# Designing a minibinder for an alginate lyase 2 domain

How does a small protein hold on to a site that is part strand, part loop? A strand's backbone offers hydrogen bonds, but water competes for them, while loops that mix glycine with hydrophobic residues call for side chains of a matching shape. Our target, an alginate lyase 2 domain-containing protein from seed plants (Spermatophyta), poses both problems.

The target sequence is: MPSVRRRRCGVETRIFALGYDYTSGVWQFEGNFYVPQGSSGVIIMQIHGAATEATTLQLRVYNGDLKYYGNNVVASNIYDKWLRLNVIHNVGAGKVTIFIDGEQKLVVNGHGRANFYFKYGVYGALSASSNYMESRWKEVKLFKK

Our starting minibinder, 63 residues long, is: MDDVRIIANLRPDGTLTLTIERSDGARVTGSVRLTGESPEEQAEIFSRYFDRVVREFERARAR

The two are predicted to dock like this:
């Protein structure tokens, strides 16, 4: 289970995690998400920022699978139910750890130094995306160790 | 408990419509043309526009 739920003076938790840019530290995104059937080729959550790329993390939905970009399956059969997502970004270690319903699913390397922020919503991969894209989110929180 | 629903529709003419709504009825809707020459440019337009719409939604919600 992710246990990094400390808050610093001046850090606010919002439904959308915009406005909390970071370049260092250990940060955690937590949120419950729901994707109705019919949304495919869609990015629902990201860590924006990387040394030479746009992002350090993309979580995409393809035909009921939640994937790390287009590859590693993080969770299957994700349509039409609420799931809890936790993502821990340890900038100093260059690591991103992904949890679904409290269970660790994947650890990946970061993509270099940048100004980072978490994003969630719907973003098309722009190839193979469905024309209709939807995600729902509740209880989204941001933590800093 | 406030659910947020985010919906994007890509129209045949390349217009992206983005709607963000909260379960209590708060809502913002906007559109942008994805006119960039490359998928990368189009994704940047989408991302920037999404960030703008989110900021507008957050401002309305704070009331």
């Amino acid at each position: 289970m992710p246990s990094v739920r400390r808050r610093r003076c001046g850090v606010e938790t919002r439904i959308f995690a915009l406005g909390y840019d970071y370049t260092s530290g250990v940060w955690q995104f937590e949120g419950n998400f729901y994707v109705p059937q019919g949304s495919s080729g869609v990015i629902i959550m990201q860590i924006h920022g990387a040394a030479t790329e746009a992002t350090t993390l993309q979580l995409r939905v393809y035909n009921g699978d939640l994937k790390y970009y287009g590859n590693n399956v993080v969770a299957s059969n994700i349509y039409d139910k609420w799931l809890r997502l936790n993502v821990i970004h340890n900038v100093g270690a260059g690591k991103v750890t992904i949890f679904i319903d409290g269970e660790q699913k994947l650890v990946v390397n970061g993509h270099g130094r940048a100004n980072f922020y978490f994003k969630y919503g719907v973003y098309g991969a722009l190839s193979a995306s469905s024309n209709y894209m939807e995600s729902r989110w509740k209880e989204v929180k941001l933590f800093k160790k | 408990m406030d659910d947020v629903r985010i919906i994007a529709n890509l129209r045949p003419d390349g217009t992206l419509t983005l709607t963000i709504e909260r379960s209590d009825g708060a809502r913002v809707t906007g559109s942008v043309r994805l006119t960039g020459e490359s998928p990368e440019e189009q994704a940047e337009i989408f991302s920037r526009y999404f960030d703008r719409v989110v900021r507008e939604f957050e401002r309305a919600r704070a009331r």

All structures and outcomes here are computed predictions, with no measurement of binding behind them.

The binder's first strand pairs with the target's backbone: binder V4, I6, A8 and L10 hydrogen-bond to target W137, S135, M133 and N131, respectively. From the binder's helix, F46 and F50 rest on the target loop around Y123, D51 forms a salt bridge with target K119, and V54 meets target F16. Each variant is made from the best design so far and compared with it.

1. Does D3E cost us anything in binding to the target? No, predicted binding improves. Near the start of the binder's first strand, aspartate lies against target K138, whereas glutamate lies against target W82. The charge is unchanged, so the extra methylene may help by reaching the tryptophan ring. Binder F46 also gains contact with target M133. We carry D3E forward.

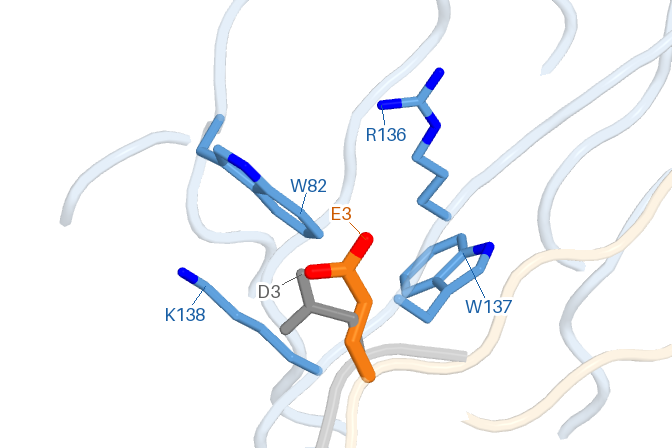
D3E is shown near target W82, R136, W137 and K138, with the old side chain gray, the new one orange and target residues blue. Throughout, dashed lines are the polar contacts of just the one model drawn; a bond that most other predictions lack is treated as absent in the text.

2. Does binding survive E3Y/R5Y/V54W intact? No, it is predicted to weaken. Binder Y3 keeps target W82 and adds K138, but Y5 retains only target R136, giving up arginine's salt bridge to E134. On the helix, position 54 trades target F16 for Y120. The lost charge pair or the bulk of tryptophan could be responsible, though we cannot separate the three changes. We keep the D3E design.

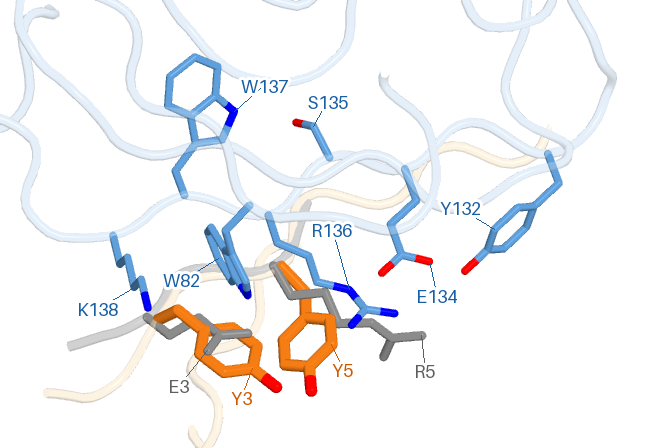
R5Y and E3Y are shown with target residues including W82, E134, R136 and K138.

3. How does F46L compare with the best design so far? It is predicted to underperform. From the helix, phenylalanine spreads across target V122, Y123, G124 and M133, while leucine finds no lasting contact. The binder shifts, and its D51 loses the salt bridge to target K119. Both side chains are hydrophobic, which suggests that this patch needs the reach and flat face of a ring. F46 stays.

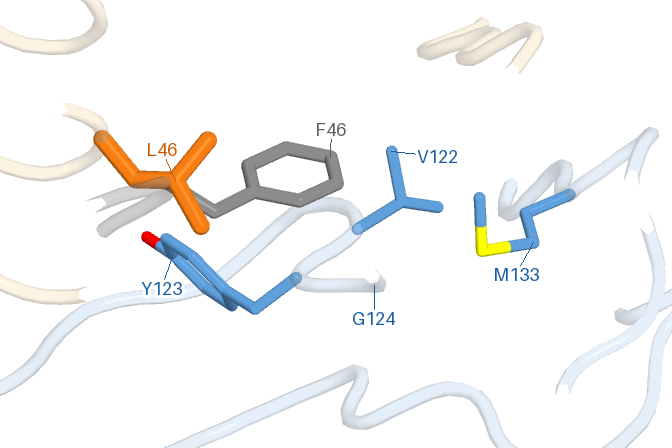
F46L is shown beside target V122, Y123, G124 and M133.

4. Can we say that V4I/I6F/F50L outperforms the best design so far? No, predicted binding is on par. Binder F6 keeps isoleucine's contacts with target G121 and V122 and adds I15, Y120 and W137. Meanwhile, binder position 4 loses target I15 while keeping its backbone hydrogen bond, and L50 holds target Y123 but lets go of G121. A gain on the strand may be cancelling a loss on the helix. The variant is set aside.

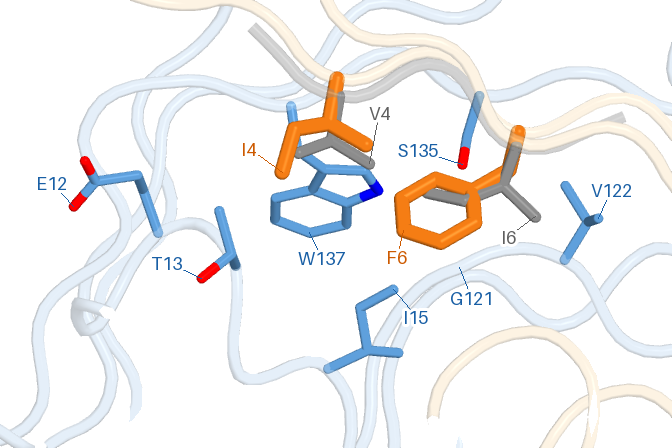
I6F and V4I are shown with target residues including I15, G121, V122 and W137.

5. Is the interaction likely to be reinforced by L10M/F50W/E58I? No, we expect it to be undermined. Binder M10 keeps the backbone bond to target N131 but loses leucine's contacts with A125, L126 and M133. Binder W50 leaves target G121 and Y123 and only grazes T13, while I58 cannot form glutamate's salt bridge to target R14. Any of these losses could matter, and even the larger ring makes less contact. We keep none of the changes.

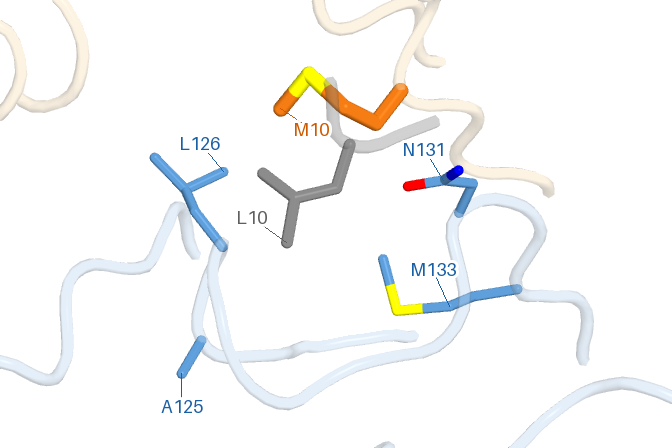
L10M is shown near target A125, L126, N131 and M133.

6. Does F46V/S47Y leave the binder holding the target better or worse? Worse, according to the prediction. Valine loses the whole patch that binder F46 covers. Binder S47 hydrogen-bonds to target K119 and touches Y123, whereas tyrosine meets target E12 in a shifted pose. Binder F50 also comes away from target G121 and Y123. This resembles the result of F46L, although the bulky tyrosine may contribute. We stay with D3E alone.

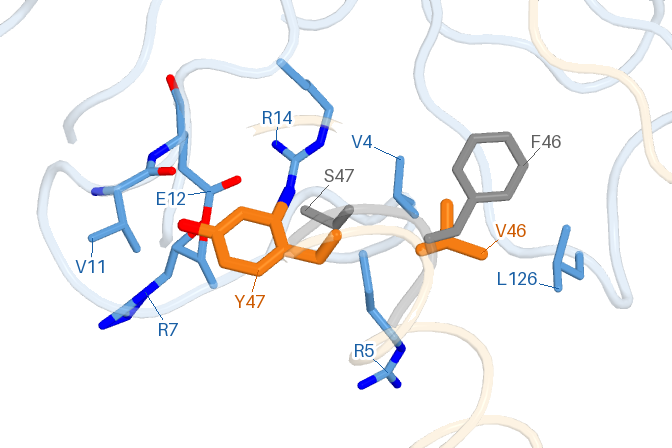
F46V and S47Y are shown with the old binder laid onto the new pose, near target residues including V11, E12, R14 and L126.

7. Do we pay anything in binding for I6F/N9R/L10I? No, the computed binding improves. All three changes lie on the first strand. Binder F6 again adds target I15, Y120 and W137, and R9 lies against target Y132, which asparagine only brushes. Binder I10 keeps target M133 and the backbone bond to N131 but gives up A125 and L126. On the helix, D51 gains a hydrogen bond to target Y123, and F57 meets target I15. Fuller packing by F6, this time with F50 retained, is a plausible explanation, but no change is tested alone. All three go forward.

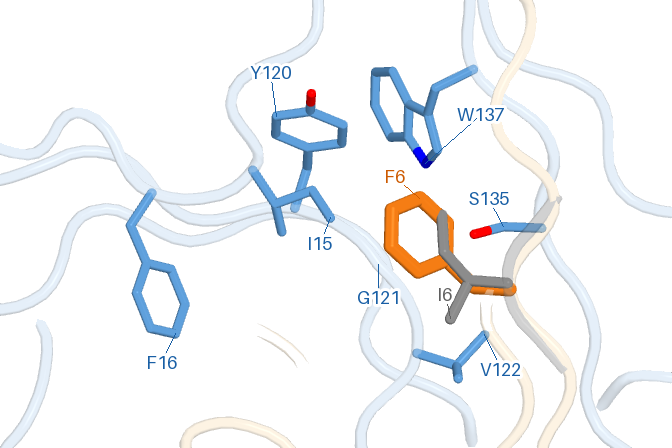
I6F is shown among target I15, F16, Y120, G121, V122, S135 and W137.

8. Does binding come through S47N/V54A intact? Yes, and it is predicted to improve. In this background, binder S47 only skims target K119 and Y123. The longer asparagine rests against target Y123 and hydrogen-bonds to the backbone of G124, a natural partner for an amide. Further along the helix, alanine keeps valine's contacts with target I15 and F16. Binder F50 gains target I15, while F46 loses target V122. The new hydrogen bond, a closer fit around alanine, or both may explain the gain. We keep both changes.

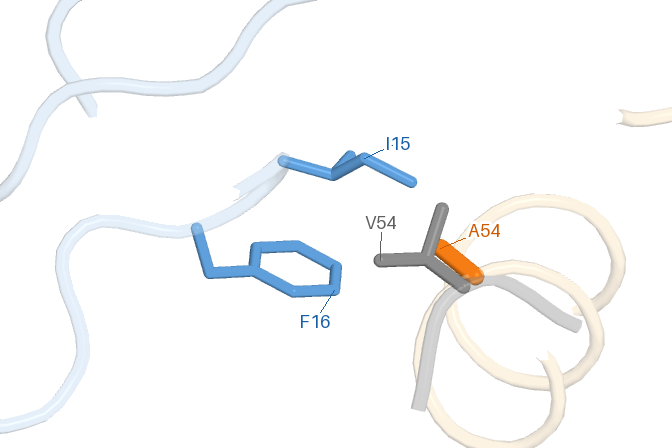
V54A is shown beside target I15 and F16.

9. How does L18N fare against the best design so far? Its predicted binding is weaker. Binder L18, on the second strand, makes only glancing contact with target V122, and asparagine makes none that lasts. The interface contacts therefore explain little. Leucine may instead support the binder's own hydrophobic core, where a polar amide would fit poorly. Leucine stays.

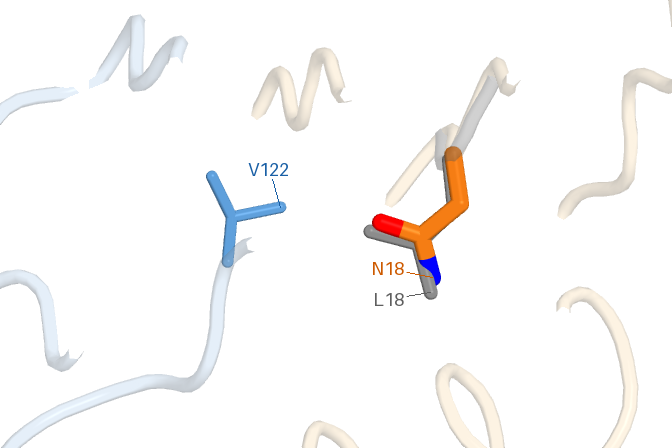
The binder's L18N change is shown with target V122.

10. Is it fair to say that F6I/F50L outperforms the best design so far? No, it is predicted to underperform by a wide margin. Binder I6 keeps the backbone bond to target S135 but loses Y120 and W137. Binder L50 touches target F16 and Y123, giving up I15, G121 and V122. The two phenylalanines cover overlapping parts of the target from strand and helix, so removing both probably leaves that region loosely packed. We retain both rings.

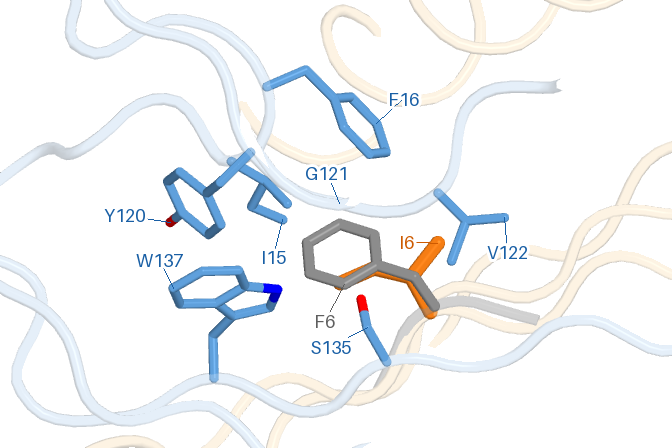
F6I is shown with target residues including I15, Y120, G121, V122 and W137.

11. Is F6H/N47L likely to reinforce the interaction? No, the modelled interaction is greatly undermined. Binder H6 still meets target Y120, G121 and V122 and adds F16, but loses I15 and W137. Binder L47 stays against target Y123, yet its side chain cannot hydrogen-bond to G124. Binder I20 and F57 also lose target I15. The smaller, more polar ring and the missing hydrogen bond are both plausible causes. Neither change is kept.

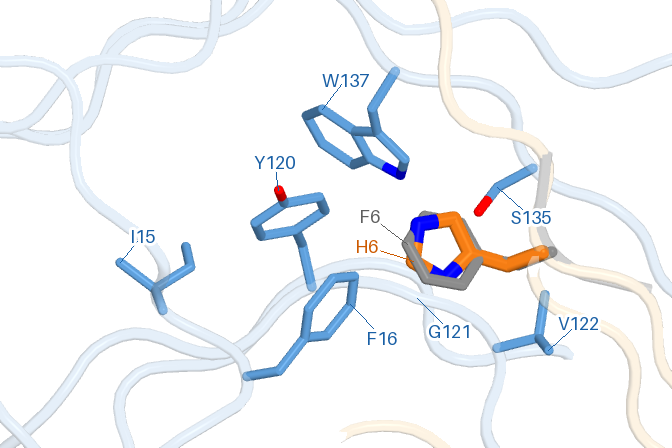
F6H is shown with target residues including I15, F16, Y120 and W137.

12. Does F57W leave binding better or worse? Neither; predicted binding looks about equal. Either ring, late in the binder's helix, rests on target I15. Binder E58 gains contact with target F16, but tryptophan itself finds no new partner, so its extra surface seems to have little to do. We keep F57.

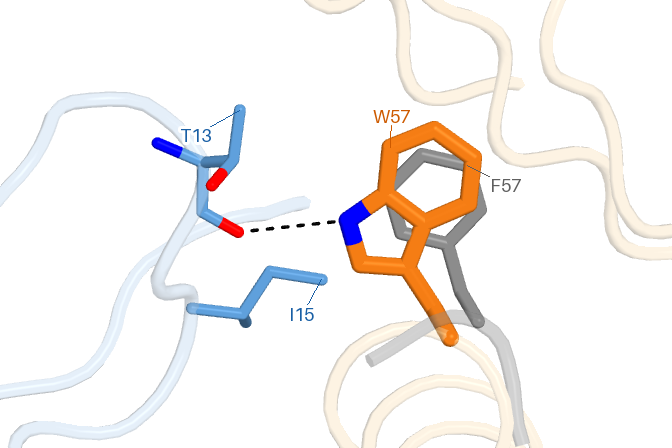
F57W is shown near target T13 and I15.

13. Does D2L/V4I/F46L cost us any binding? Yes, the prediction is a loss. Binder position 2 remains at the fringe of the interface, and I4 preserves the backbone bond to target W137. Binder L46 holds target Y123 but loses G124 and M133. Binder I10 also loses target M133, and F50 loses target I15. Since F46L alone weakens predicted binding in variant 3, it is the likeliest cause here. The variant is dropped.

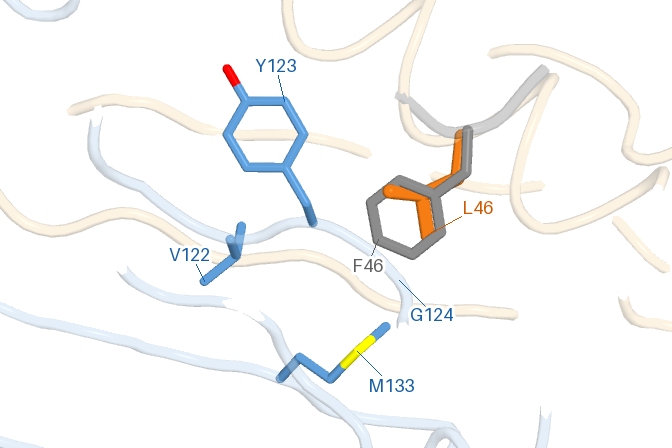
F46L is shown with target V122, Y123, G124 and M133.

14. Does binding survive R9H? Yes, it is predicted to remain intact, at about the same level. On the binder's first strand, histidine lies against target Y132 just as arginine does. Both have flat groups that can rest on an aromatic ring, which suggests that arginine's full positive charge is not essential here. With no gain, R9 stays.

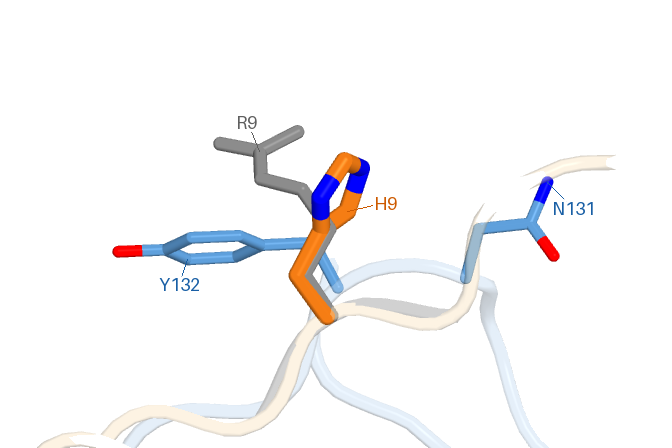
R9H is shown beside target N131 and Y132.

15. How does R5Y/A54M measure up to the best design so far? It is expected to bind far more weakly. Binder position 5 leaves target E134 and R136 for W82 and K138, losing its salt bridge. Methionine has no stable contact where alanine meets target I15 and F16. The binder shifts, and its F6, I20 and F50 all lose target I15. A long side chain at 54 may push the helix off this loop, which would also fit the variant containing V54W. Both variants include R5Y, however, so the cause remains open. We keep R5 and A54.

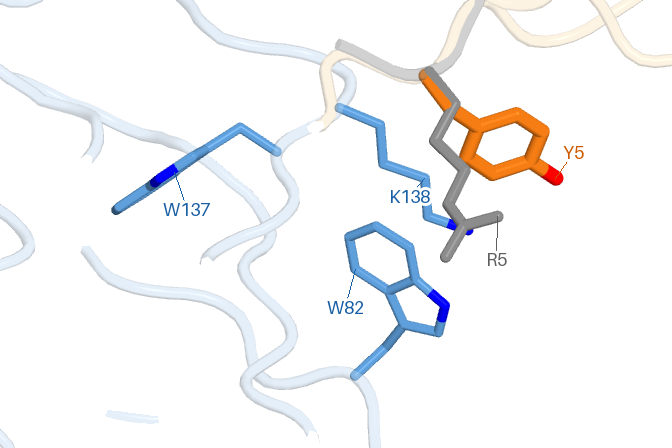
R5Y is shown with the old binder laid onto the new pose, near target W82, W137 and K138.

16. Would it be accurate to say that E3D/F6I/I10L outperforms the best design so far? No, its predicted binding falls far short. Each change restores a starting residue. Binder D3 trades target W82 for K138, and I6 loses target I15, Y120 and W137, while L10 keeps target M133 and its backbone bond to N131. The contacts point mainly to the missing ring, though variant 1 suggests that shortening E3 costs something too. None of these changes is kept.

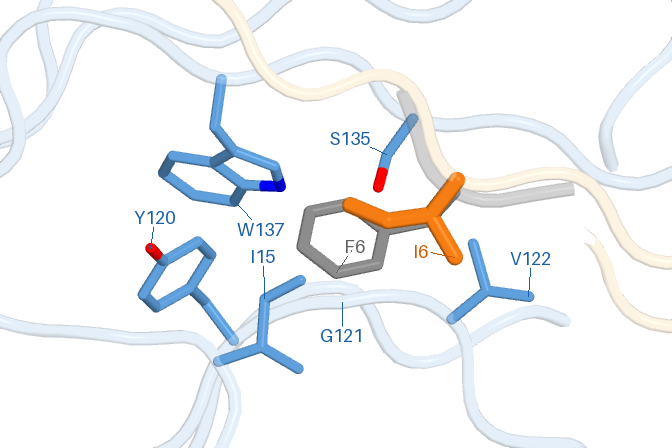
F6I is shown among target I15, Y120, G121, V122, S135 and W137.

17. Should we expect R5H/F46W to reinforce the interaction? No, predicted binding is left about as it is. Binder H5 keeps target R136 but loses the salt bridge to E134, perhaps also easing the repulsion between two arginines. Binder W46 retains target Y123, G124 and M133, adds S129, and hydrogen-bonds to the backbone of V122. The changes may each be neutral or may offset one another, but a larger ring appears to fit at 46. We keep R5 and F46.

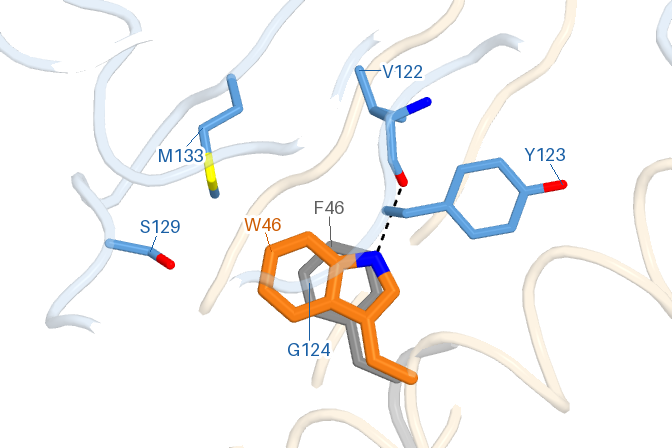
F46W is shown with target V122, Y123, G124, S129 and M133.

The best design overall is variant 8, which carries D3E/I6F/N9R/L10I/S47N/V54A. It is predicted to bind far better than the starting design, and its interface is modelled with confidence.

Its sequence is: MDEVRFIARIRPDGTLTLTIERSDGARVTGSVRLTGESPEEQAEIFNRYFDRVAREFERARAR

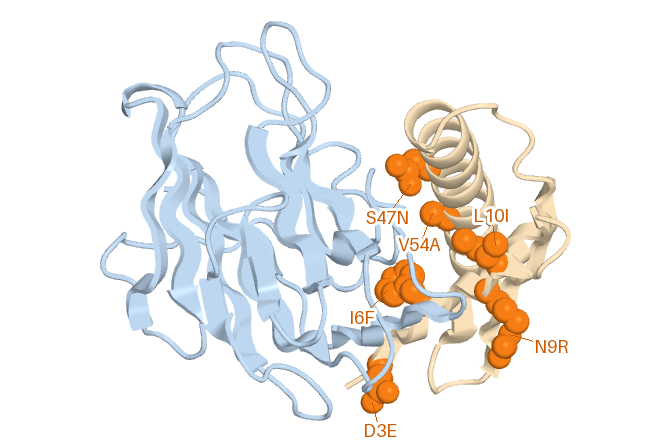
The whole final complex is shown with the target pale blue, the binder pale orange and the side chains that differ from the start as orange spheres.

What, then, does this target want from a binder? The predictions favor a strand paired through binder positions 4, 6, 8 and 10, with aromatic rings covering the neighboring target surface. Phenylalanine at 6 reaches target I15, Y120 and W137, and phenylalanine at 50 covers target I15 and G121 to Y123. A large ring at 46 spans target Y123, G124 and M133. The evidence for 46 is the most direct, since 6 and 50 change only in combinations.

Around these rings, the predictions favor glutamate at binder position 3 against target W82, and leucine retained at binder position 18. They also favor, as a pair, asparagine at 47 to bond with the backbone of target G124 and alanine at 54 against target I15 and F16. Position 9 accepts arginine or histidine, and 57 accepts phenylalanine or tryptophan. They argue against smaller aliphatic residues at 46 and a polar amide at 18. With less certainty about each individual change, they also argue against replacing phenylalanine at 6 or 50, placing tyrosine at 5, or adding bulk at 54.